The target is a lipoyl-binding domain-containing protein from Lacticaseibacillus saniviri.

Target sequence: MAYFWQEEQADGTTKLGLTTEAQEELGQIKFVDLPDIGDQVTVDEPLFAVEAEKAVLDLDSPITGQVMQVHAALADQPELLNDMSQKQNWVVTVKQPK

Starting antibody Fv, with heavy (HC) and light (LC) chains each numbered sequentially: VH: EVQLQESGPSLVKPSQTLSLTCSVTGDSSTSRISSWIRKFPGNKLEYMGYIFYDGYTSYHPSLKSRISITRDTSKNQYYLQLNSVTTEDTATYYCARNLGRYWGQGTSVTVSS VL: DIVLTQSPATLSVTPGDSVSLSCRASQSVSRYLHWYQQKSHESPRLLIKYASTLMSGIPSRFSGSGSGTDFTLSINSVETEDFGMYFCQQSYTAAITFGGGTKLEIK

The two are predicted to dock like this:
């Protein structure tokens, strides 16, 4: 199962957010632990962590690169990750190398 | 590579507080979850609790009245306090990251008079 | 607490045998069931996460299956380095628990 949708941005970064499948699997997101802008993320290594209604886990990154933006509102409103809209359920943007 | 090392006393008297430190070194990780896990004599594992980078903690219900997990992000260290120990708390204590992807070497703690 | 029951407690095999280790949960944990190996005098090592996802660097002779309450760790053609303890662990709830373990030993 793919936890993240990916969307290429006009600035060449890739936006990552939770898929509908991930939302259904995890249930209500209660707490998140987000990366910082500038952090290096690596494919198959943790991107961010959640405590959800149906699981506690690190969610592994689907790509390698540097975090350029973070959806900072998630620290106070983790329920935005359960929103149907990709405008709300995104987590980070990542600049891939090359 | 991420490396974890536990440190603290190997012998603690009953009714005292057990205090352990986990020092983290090596390649950085974006994961912010740090955990304490112990193994009793007889090969029984207990997940004691975890802490997020922002300080949010969750503890095993059986330990909730006696346990505290804290961190110092400037030193890249995480701490366990377990109050009012008894001989039943004798175990090997492990720190871990990413909910058990990375483990320290473990430190043996005996609770005895 | 979700209780994880591992069976058998001890499994004696000859290198080259294929084996299956069982973990049964007292209630559904969906796929949030993980497998660890712990050899003598070593720390636990994560083998399988989310029931069936093999961790990087783990030999392909290891595999996991199951969901809900019944889970299996399979080792196809056991090697001498595989002997030791195997634990399952659930992360379906914040009260994370381990199974009692299965000892894999040489016959």
């Amino acid at each position: 199962m793919a936890y993240f949708w990916q969307e290429e941005q006009a600035d060449g970064t890739t936006k990552l957010g939770l898929t509908t499948e991930a939302q259904e699997e995890l249930g209500q997101i209660k707490f998140v632990d987000l990366p910082d802008i500038g952090d290096q993320v690596t494919v198959d290594e943790p991107l961010f962590a959640v405590e959800a209604e149906k699981a506690v886990l690190d969610l592994d990154s689907p790509i390698t690169g540097q975090v350029m933006q973070v959806h900072a509102a998630l620290a106070d409103q983790p329920e935005l990750l359960n929103d149907m809209s990709q405008k709300q359920n995104w987590v980070v943007t990542v600049k891939q190398p090359k | 590579e991420v490396q974890l090392q536990e440190s603290g006393p190997s012998l603690v008297k009953p009714s005292q507080t057990l205090s352990l430190t986990c020092s983290v070194t090596g390649d950085s990780s974006t994961s912010r979850i740090s955990s304490w896990i112990r193994k009793f004599p007889g090969n029984k594992l207990e997940y004691m609790g975890y802490i997020f980078y922002d300080g949010y903690t969750s503890y095993h219900p059986s330990l909730k009245s006696r346990i505290s997990i804290t961190r110092d992000t400037s030193k890249n260290q995480y701490y366990l306090q377990l109050n009012s120990v008894t001989t039943e708390d004798t175990a090997t204590y492990y720190c871990a990251r990413n909910l058990g992807r990375y483990w320290g070497q473990g430190t043996s703690v005996t609770v005895s008079s | 607490d979700i209780v994880l029951t591992q069976s058998p407690a001890t499994l004696s095999v000859t290198p080259g045998d294929s084996v299956s280790l069982s973990c049964r949960a007292s209630q559904s944990v969906s796929r949030y069931l993980h497998w660890y190996q712990q050899k003598s005098h070593e720390s636990p090592r994560l083998l399988i996460k989310y029931a069936s996802t093999l961790m990087s660097g783990i030999p392909s002779r290891f595999s996991g299956s199951g969901s809900g309450t019944d889970f299996t760790l399979s080792i196809n053609s056991v090697e001498t380095e595989d002997f030791g303890m195997y634990f399952c662990q659930q992360s379906y709830t914040a009260a994370i628990t381990f199974g009692g373990g299965t000892k894999l030993e040489i016959k």

All structures and effects on binding described here are predicted by computer, not measured in a laboratory.

## Candidate 1: HC Leu99→Ile

What does HC Leu99→Ile do in CDR-H3?

Result: The candidate is less likely to bind, by the model. Leu99 rests against target Val56 and Leu57, whereas with Ile the model cannot place the antibody reliably. Ile is just as hydrophobic but branches closer to the backbone, so shape may matter here.

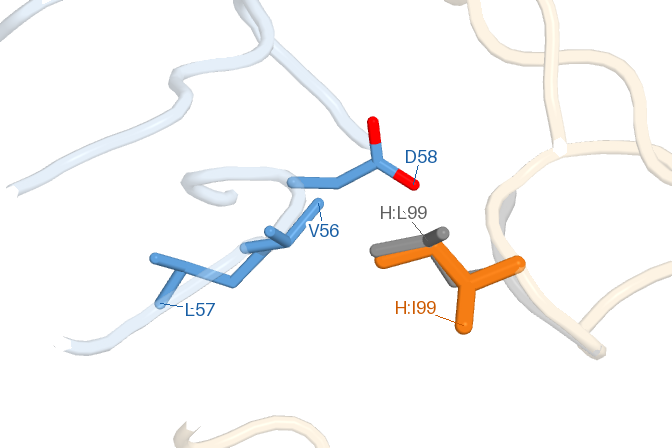
HC Leu99→Ile near target Val56, Leu57 and Asp58, with the old side chain gray, the new one orange and target residues blue. Dashes in these pictures mark polar contacts in a single prediction; a bond that most other predictions lack is treated as absent in the text.

## Candidate 2: HC Leu99→Gly

What if the same side chain is removed, with HC Leu99→Gly?

Result: The edit is predicted to be harmful. Again no dependable complex emerges. Gly has nothing to lay against target Val56 and Leu57 and may loosen the loop. Both substitutions suggest that Leu's particular fit matters, and Leu stays.

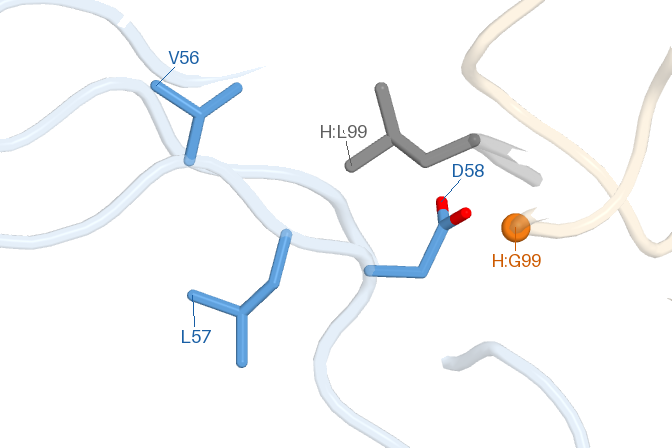
HC Leu99→Gly beside target Val56, Leu57 and Asp58.

## Candidate 3: HC Arg32→Tyr

How does HC Arg32→Tyr fare in CDR-H1?

Result: By the model, binding becomes less likely. Arg32 lies against target Asp33 and forms a salt bridge with target Asp39. The Tyr version has no trustworthy docked structure, plausibly because a neutral ring cannot replace a positive charge on this acidic patch.

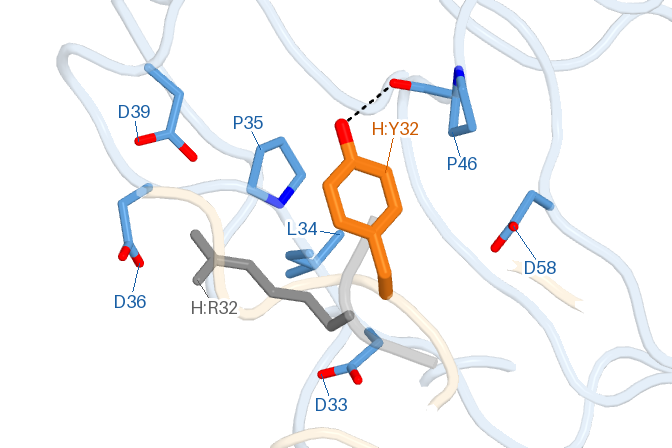
HC Arg32→Tyr with nearby target residues, including Asp33, Pro35 and Asp39.

## Candidate 4: HC Tyr56→His

What follows from HC Tyr56→His in CDR-H2?

Result: This edit is predicted to be very helpful, and the candidate becomes the best design so far. Like Tyr, His packs against target Phe31 and Glu51 and hydrogen-bonds to Glu51. The smaller ring may fit more comfortably, but the unchanged contacts do not explain so large a gain.

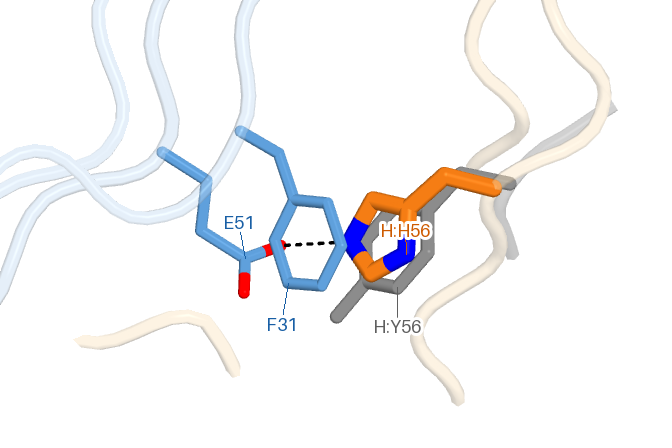
HC Tyr56→His beside target Phe31 and Glu51.

## Candidate 5: LC Ser91→Ile

With HC His56 in place, what is the effect of LC Ser91→Ile in CDR-L3?

Result: The model makes this candidate less likely to bind than the best design so far. Ser91 hydrogen-bonds to the backbone of target Val56 through both its own backbone and its hydroxyl. Ile keeps the backbone pairing and adds packing on target Leu57, but that apparently does not repay the loss of a small polar side chain.

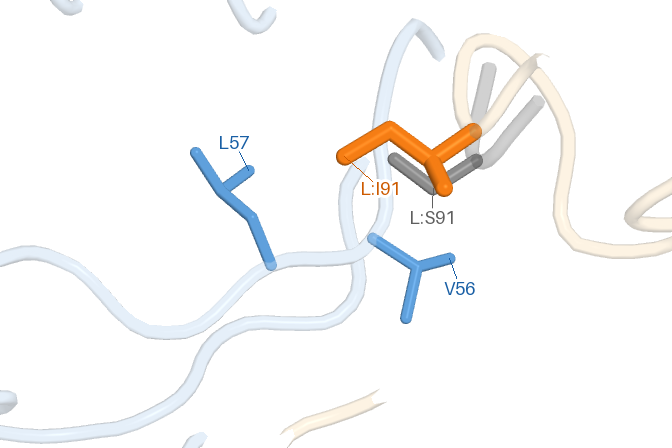
LC Ser91→Ile next to target Val56 and Leu57.

## Candidate 6: HC Asp54→Asn

What happens when HC Asp54→Asn removes a charge from CDR-H2?

Result: The candidate is more likely to bind, by the model, and is now the best design so far. Asp54 only grazes target Val32. Asn hydrogen-bonds to the Val32 backbone, while its own backbone bonds to target Asp33. Unlike Asp, its amide can donate a hydrogen bond, which probably suits this strand. Nearby, HC Phe52 gains packing on target Ala49 and HC Ile33 on target Asp58, although HC Arg101 loses its salt bridge with target Glu45.

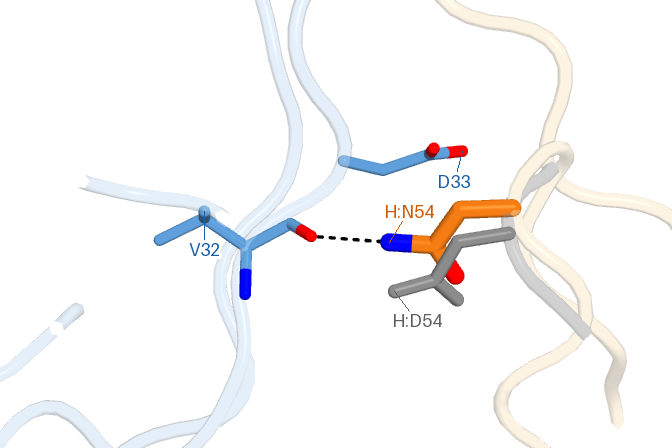
HC Asp54→Asn alongside target Val32 and Asp33.

## Candidate 7: LC Ser30→Leu

On the design carrying HC His56 and Asn54, what does LC Ser30→Leu do in CDR-L1?

Result: A harmful effect is predicted. Ser30 hydrogen-bonds to Glu25 on a target helix, which Leu hardly reaches. LC Tyr32 also loses its hydrogen bond to target Tyr3. A hydrophobic side chain seems a poor partner for the carboxylate, despite some new HC contacts elsewhere.

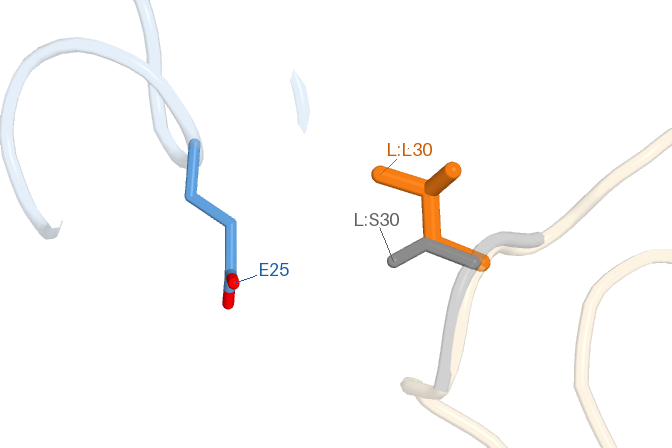
LC Ser30→Leu near target Glu25.

## Candidate 8: HC Ser58→Arg

How does the model respond to HC Ser58→Arg in CDR-H2?

Result: It finds the candidate less likely to bind. Ser58 scarcely meets target Glu51, while Arg packs against it and forms a salt bridge. However, LC Ala94 loses its own contact with Glu51. Arg may crowd a residue already served by HC Tyr50 and His56, so an added charge pair is no guarantee of improvement.

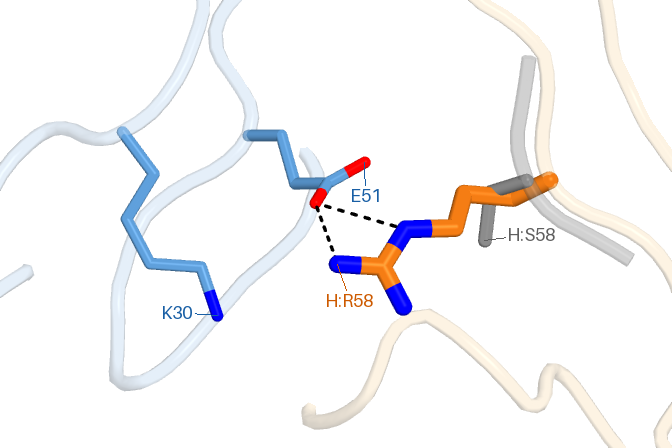
HC Ser58→Arg with target Lys30 and Glu51.

## Candidate 9: LC Arg31→Phe

What comes of LC Arg31→Phe in CDR-L1?

Result: The edit is predicted to be harmful. Arg31 packs against target Tyr3 and hydrogen-bonds to it, whereas Phe lies against target Met1 and Glu25. The hydrogen bonds from LC Tyr32 to target Tyr3 and from HC Asn98 to target Asp58 also disappear. The ring's packing seems insufficient to replace these polar links.

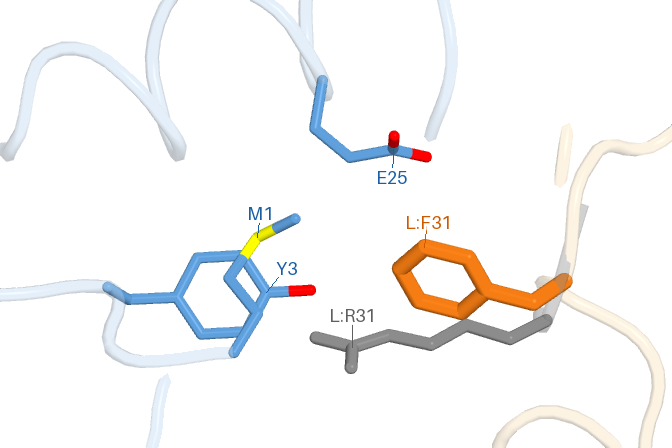
LC Arg31→Phe among target Met1, Tyr3 and Glu25.

## Candidate 10: HC Tyr50→Ser

What does HC Tyr50→Ser do in CDR-H2?

Result: Binding is far less likely, by the model. Tyr50 hydrogen-bonds to target Glu51 and packs against target Val56, and with Ser the antibody's placement becomes uncertain. Ser has a hydroxyl but is probably too short for either role. This edit alone cannot show which role matters more.

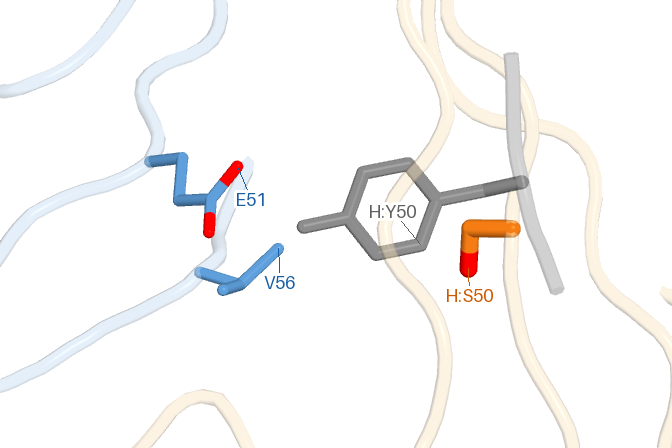
HC Tyr50→Ser near target Glu51 and Val56.

## Candidate 11: HC Tyr50→Phe

And if only the hydroxyl goes, with HC Tyr50→Phe?

Result: The edit is predicted to be harmless, though it brings no advantage. Phe keeps the packing on target Val56 and gives up the hydrogen bond to target Glu51. A few contacts elsewhere also lapse, including HC Asn98's bond to target Asp58. Set beside Ser, this points to the ring as the important part. The best design so far keeps Tyr.

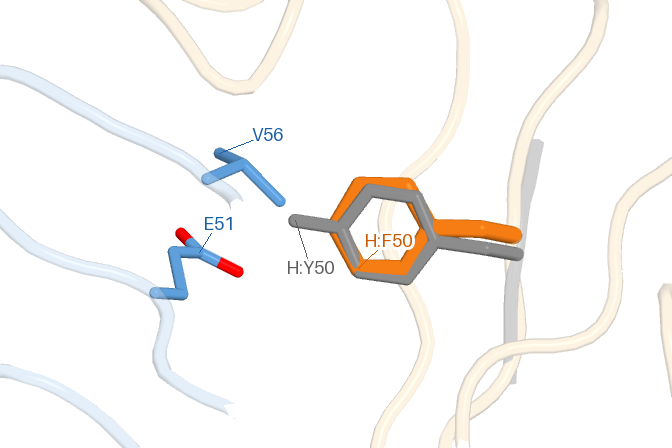
HC Tyr50→Phe near target Glu51 and Val56.

## Candidate 12: LC Ala94→Lys

What is the effect of LC Ala94→Lys in CDR-L3?

Result: The candidate is about as likely to bind as the best design so far, by the model, and Ala stays. Both side chains touch target Glu51, and Lys adds a salt bridge to it and a backbone hydrogen bond with target Lys54. Meanwhile HC Ile33 leaves target Asp58, and LC Tyr32 loses its bond to target Tyr3. The gains and losses may cancel.

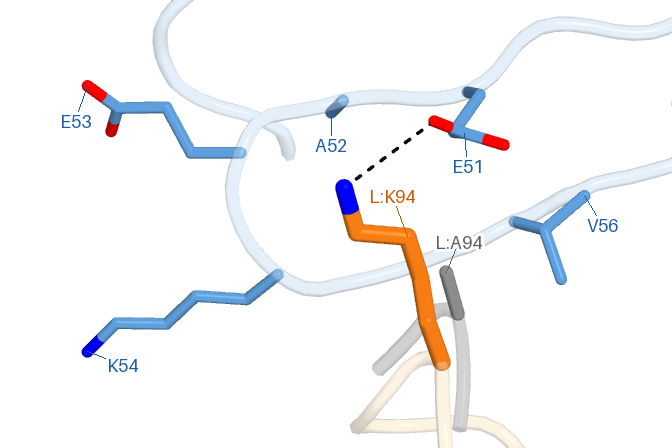
LC Ala94→Lys with nearby target residues, including Glu51 and Lys54.

## Candidate 13: HC Ile33→Tyr

How does a larger side chain fare in CDR-H1, with HC Ile33→Tyr?

Result: The prediction is that it is harmful. Tyr packs against target Ala49 and Asp58 just as Ile does, but HC Leu99 loses touch with target Leu57. The ring may disturb neighboring packing, and a new hydrogen bond from LC Tyr50 to the backbone of target Asp58 does not appear to compensate.

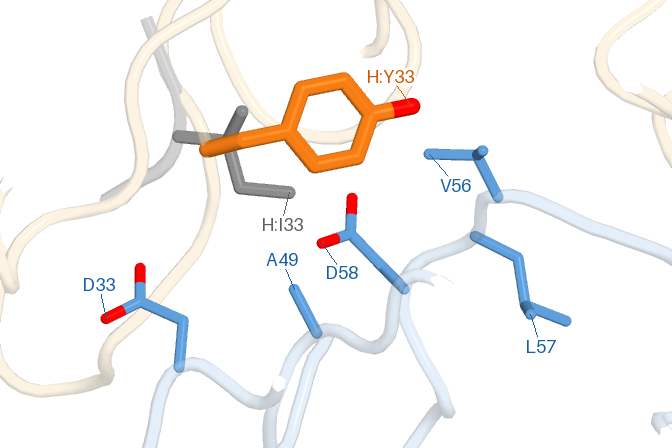
HC Ile33→Tyr with target residues including Ala49, Leu57 and Asp58.

## Candidate 14: HC Tyr50→Asn

What does an amide do in place of the CDR-H2 ring, with HC Tyr50→Asn?

Result: The edit is predicted to be very harmful. Asn loses the hydrogen bond to target Glu51 and only brushes target Val56. HC Phe52 also stops packing on target Val32, and HC His56 on Glu51. Since Phe is tolerated and both Ser and Asn cost a great deal, the ring's bulk probably supports this part of the interface.

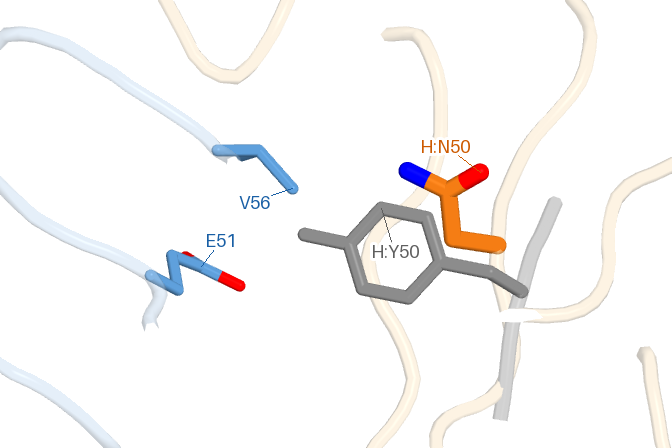
HC Tyr50→Asn near target Glu51 and Val56.

## Candidate 15: HC Tyr53→Asp

What happens with HC Tyr53→Asp in CDR-H2?

Result: By the model, this candidate is much more likely to bind, and it becomes the best design so far. Both Tyr and Asp hydrogen-bond to target Asp33 through their backbone, but the new carboxylate sits close to that residue's negative charge, which would normally be unfavorable.

Elsewhere, HC Ile33 gains packing on target Leu57 as HC Leu99 loses it. HC Arg101 regains its salt bridge with target Glu45, and HC Thr30 packs on target Pro46, giving up its bond to that backbone and its contact with target Val41. Removing the ring may let the loops settle differently, but the contacts offer no clear explanation.

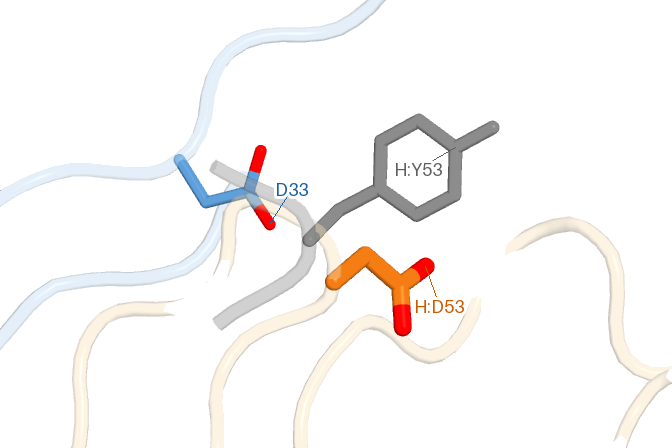
HC Tyr53→Asp beside target Asp33.

## The final design

The best design overall combines HC Tyr56→His, Asp54→Asn and Tyr53→Asp, all in CDR-H2. The model is confident in its interface and finds it far more likely to bind than the starting antibody.

Final sequence: VH: EVQLQESGPSLVKPSQTLSLTCSVTGDSSTSRISSWIRKFPGNKLEYMGYIFDNGHTSYHPSLKSRISITRDTSKNQYYLQLNSVTTEDTATYYCARNLGRYWGQGTSVTVSS VL: DIVLTQSPATLSVTPGDSVSLSCRASQSVSRYLHWYQQKSHESPRLLIKYASTLMSGIPSRFSGSGSGTDFTLSINSVETEDFGMYFCQQSYTAAITFGGGTKLEIK

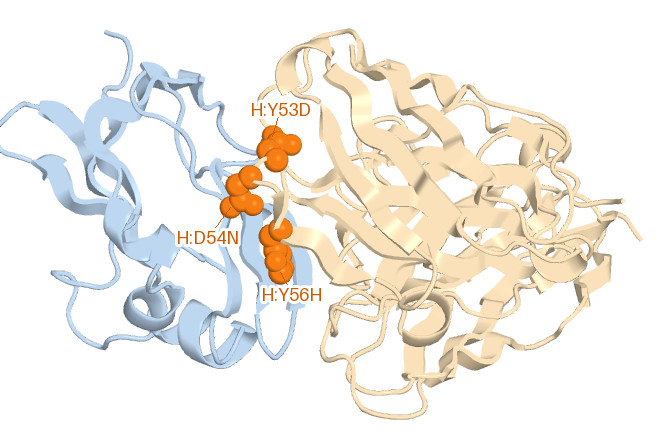
The whole final complex, with the target pale blue, the binder pale orange and the side chains that differ from the start as orange spheres.

## What this target wants

Along the target strands bearing Phe31 to Asp33 and Glu51, the predictions favor His at HC 56, Asn at HC 54 and Asp over Tyr at HC 53, around the extensive packing of HC Phe52. Near target Val56 to Asp58, they favor an aromatic ring at HC 50, Leu at HC 99, Ile over Tyr at HC 33, and a small polar Ser at LC 91.

They also favor keeping charged and polar partners: HC Arg32, which pairs with target Asp33 in the final design, and LC Ser30 and Arg31, which with LC Tyr32 engage target Glu25 and Tyr3.

The predictions argue against small polar residues at HC 50, Ile or Gly at HC 99, and rings or hydrophobic side chains in place of those polar partners. Extra positive charge at target Glu51 brings no predicted benefit, being neutral from LC 94 and harmful from HC 58.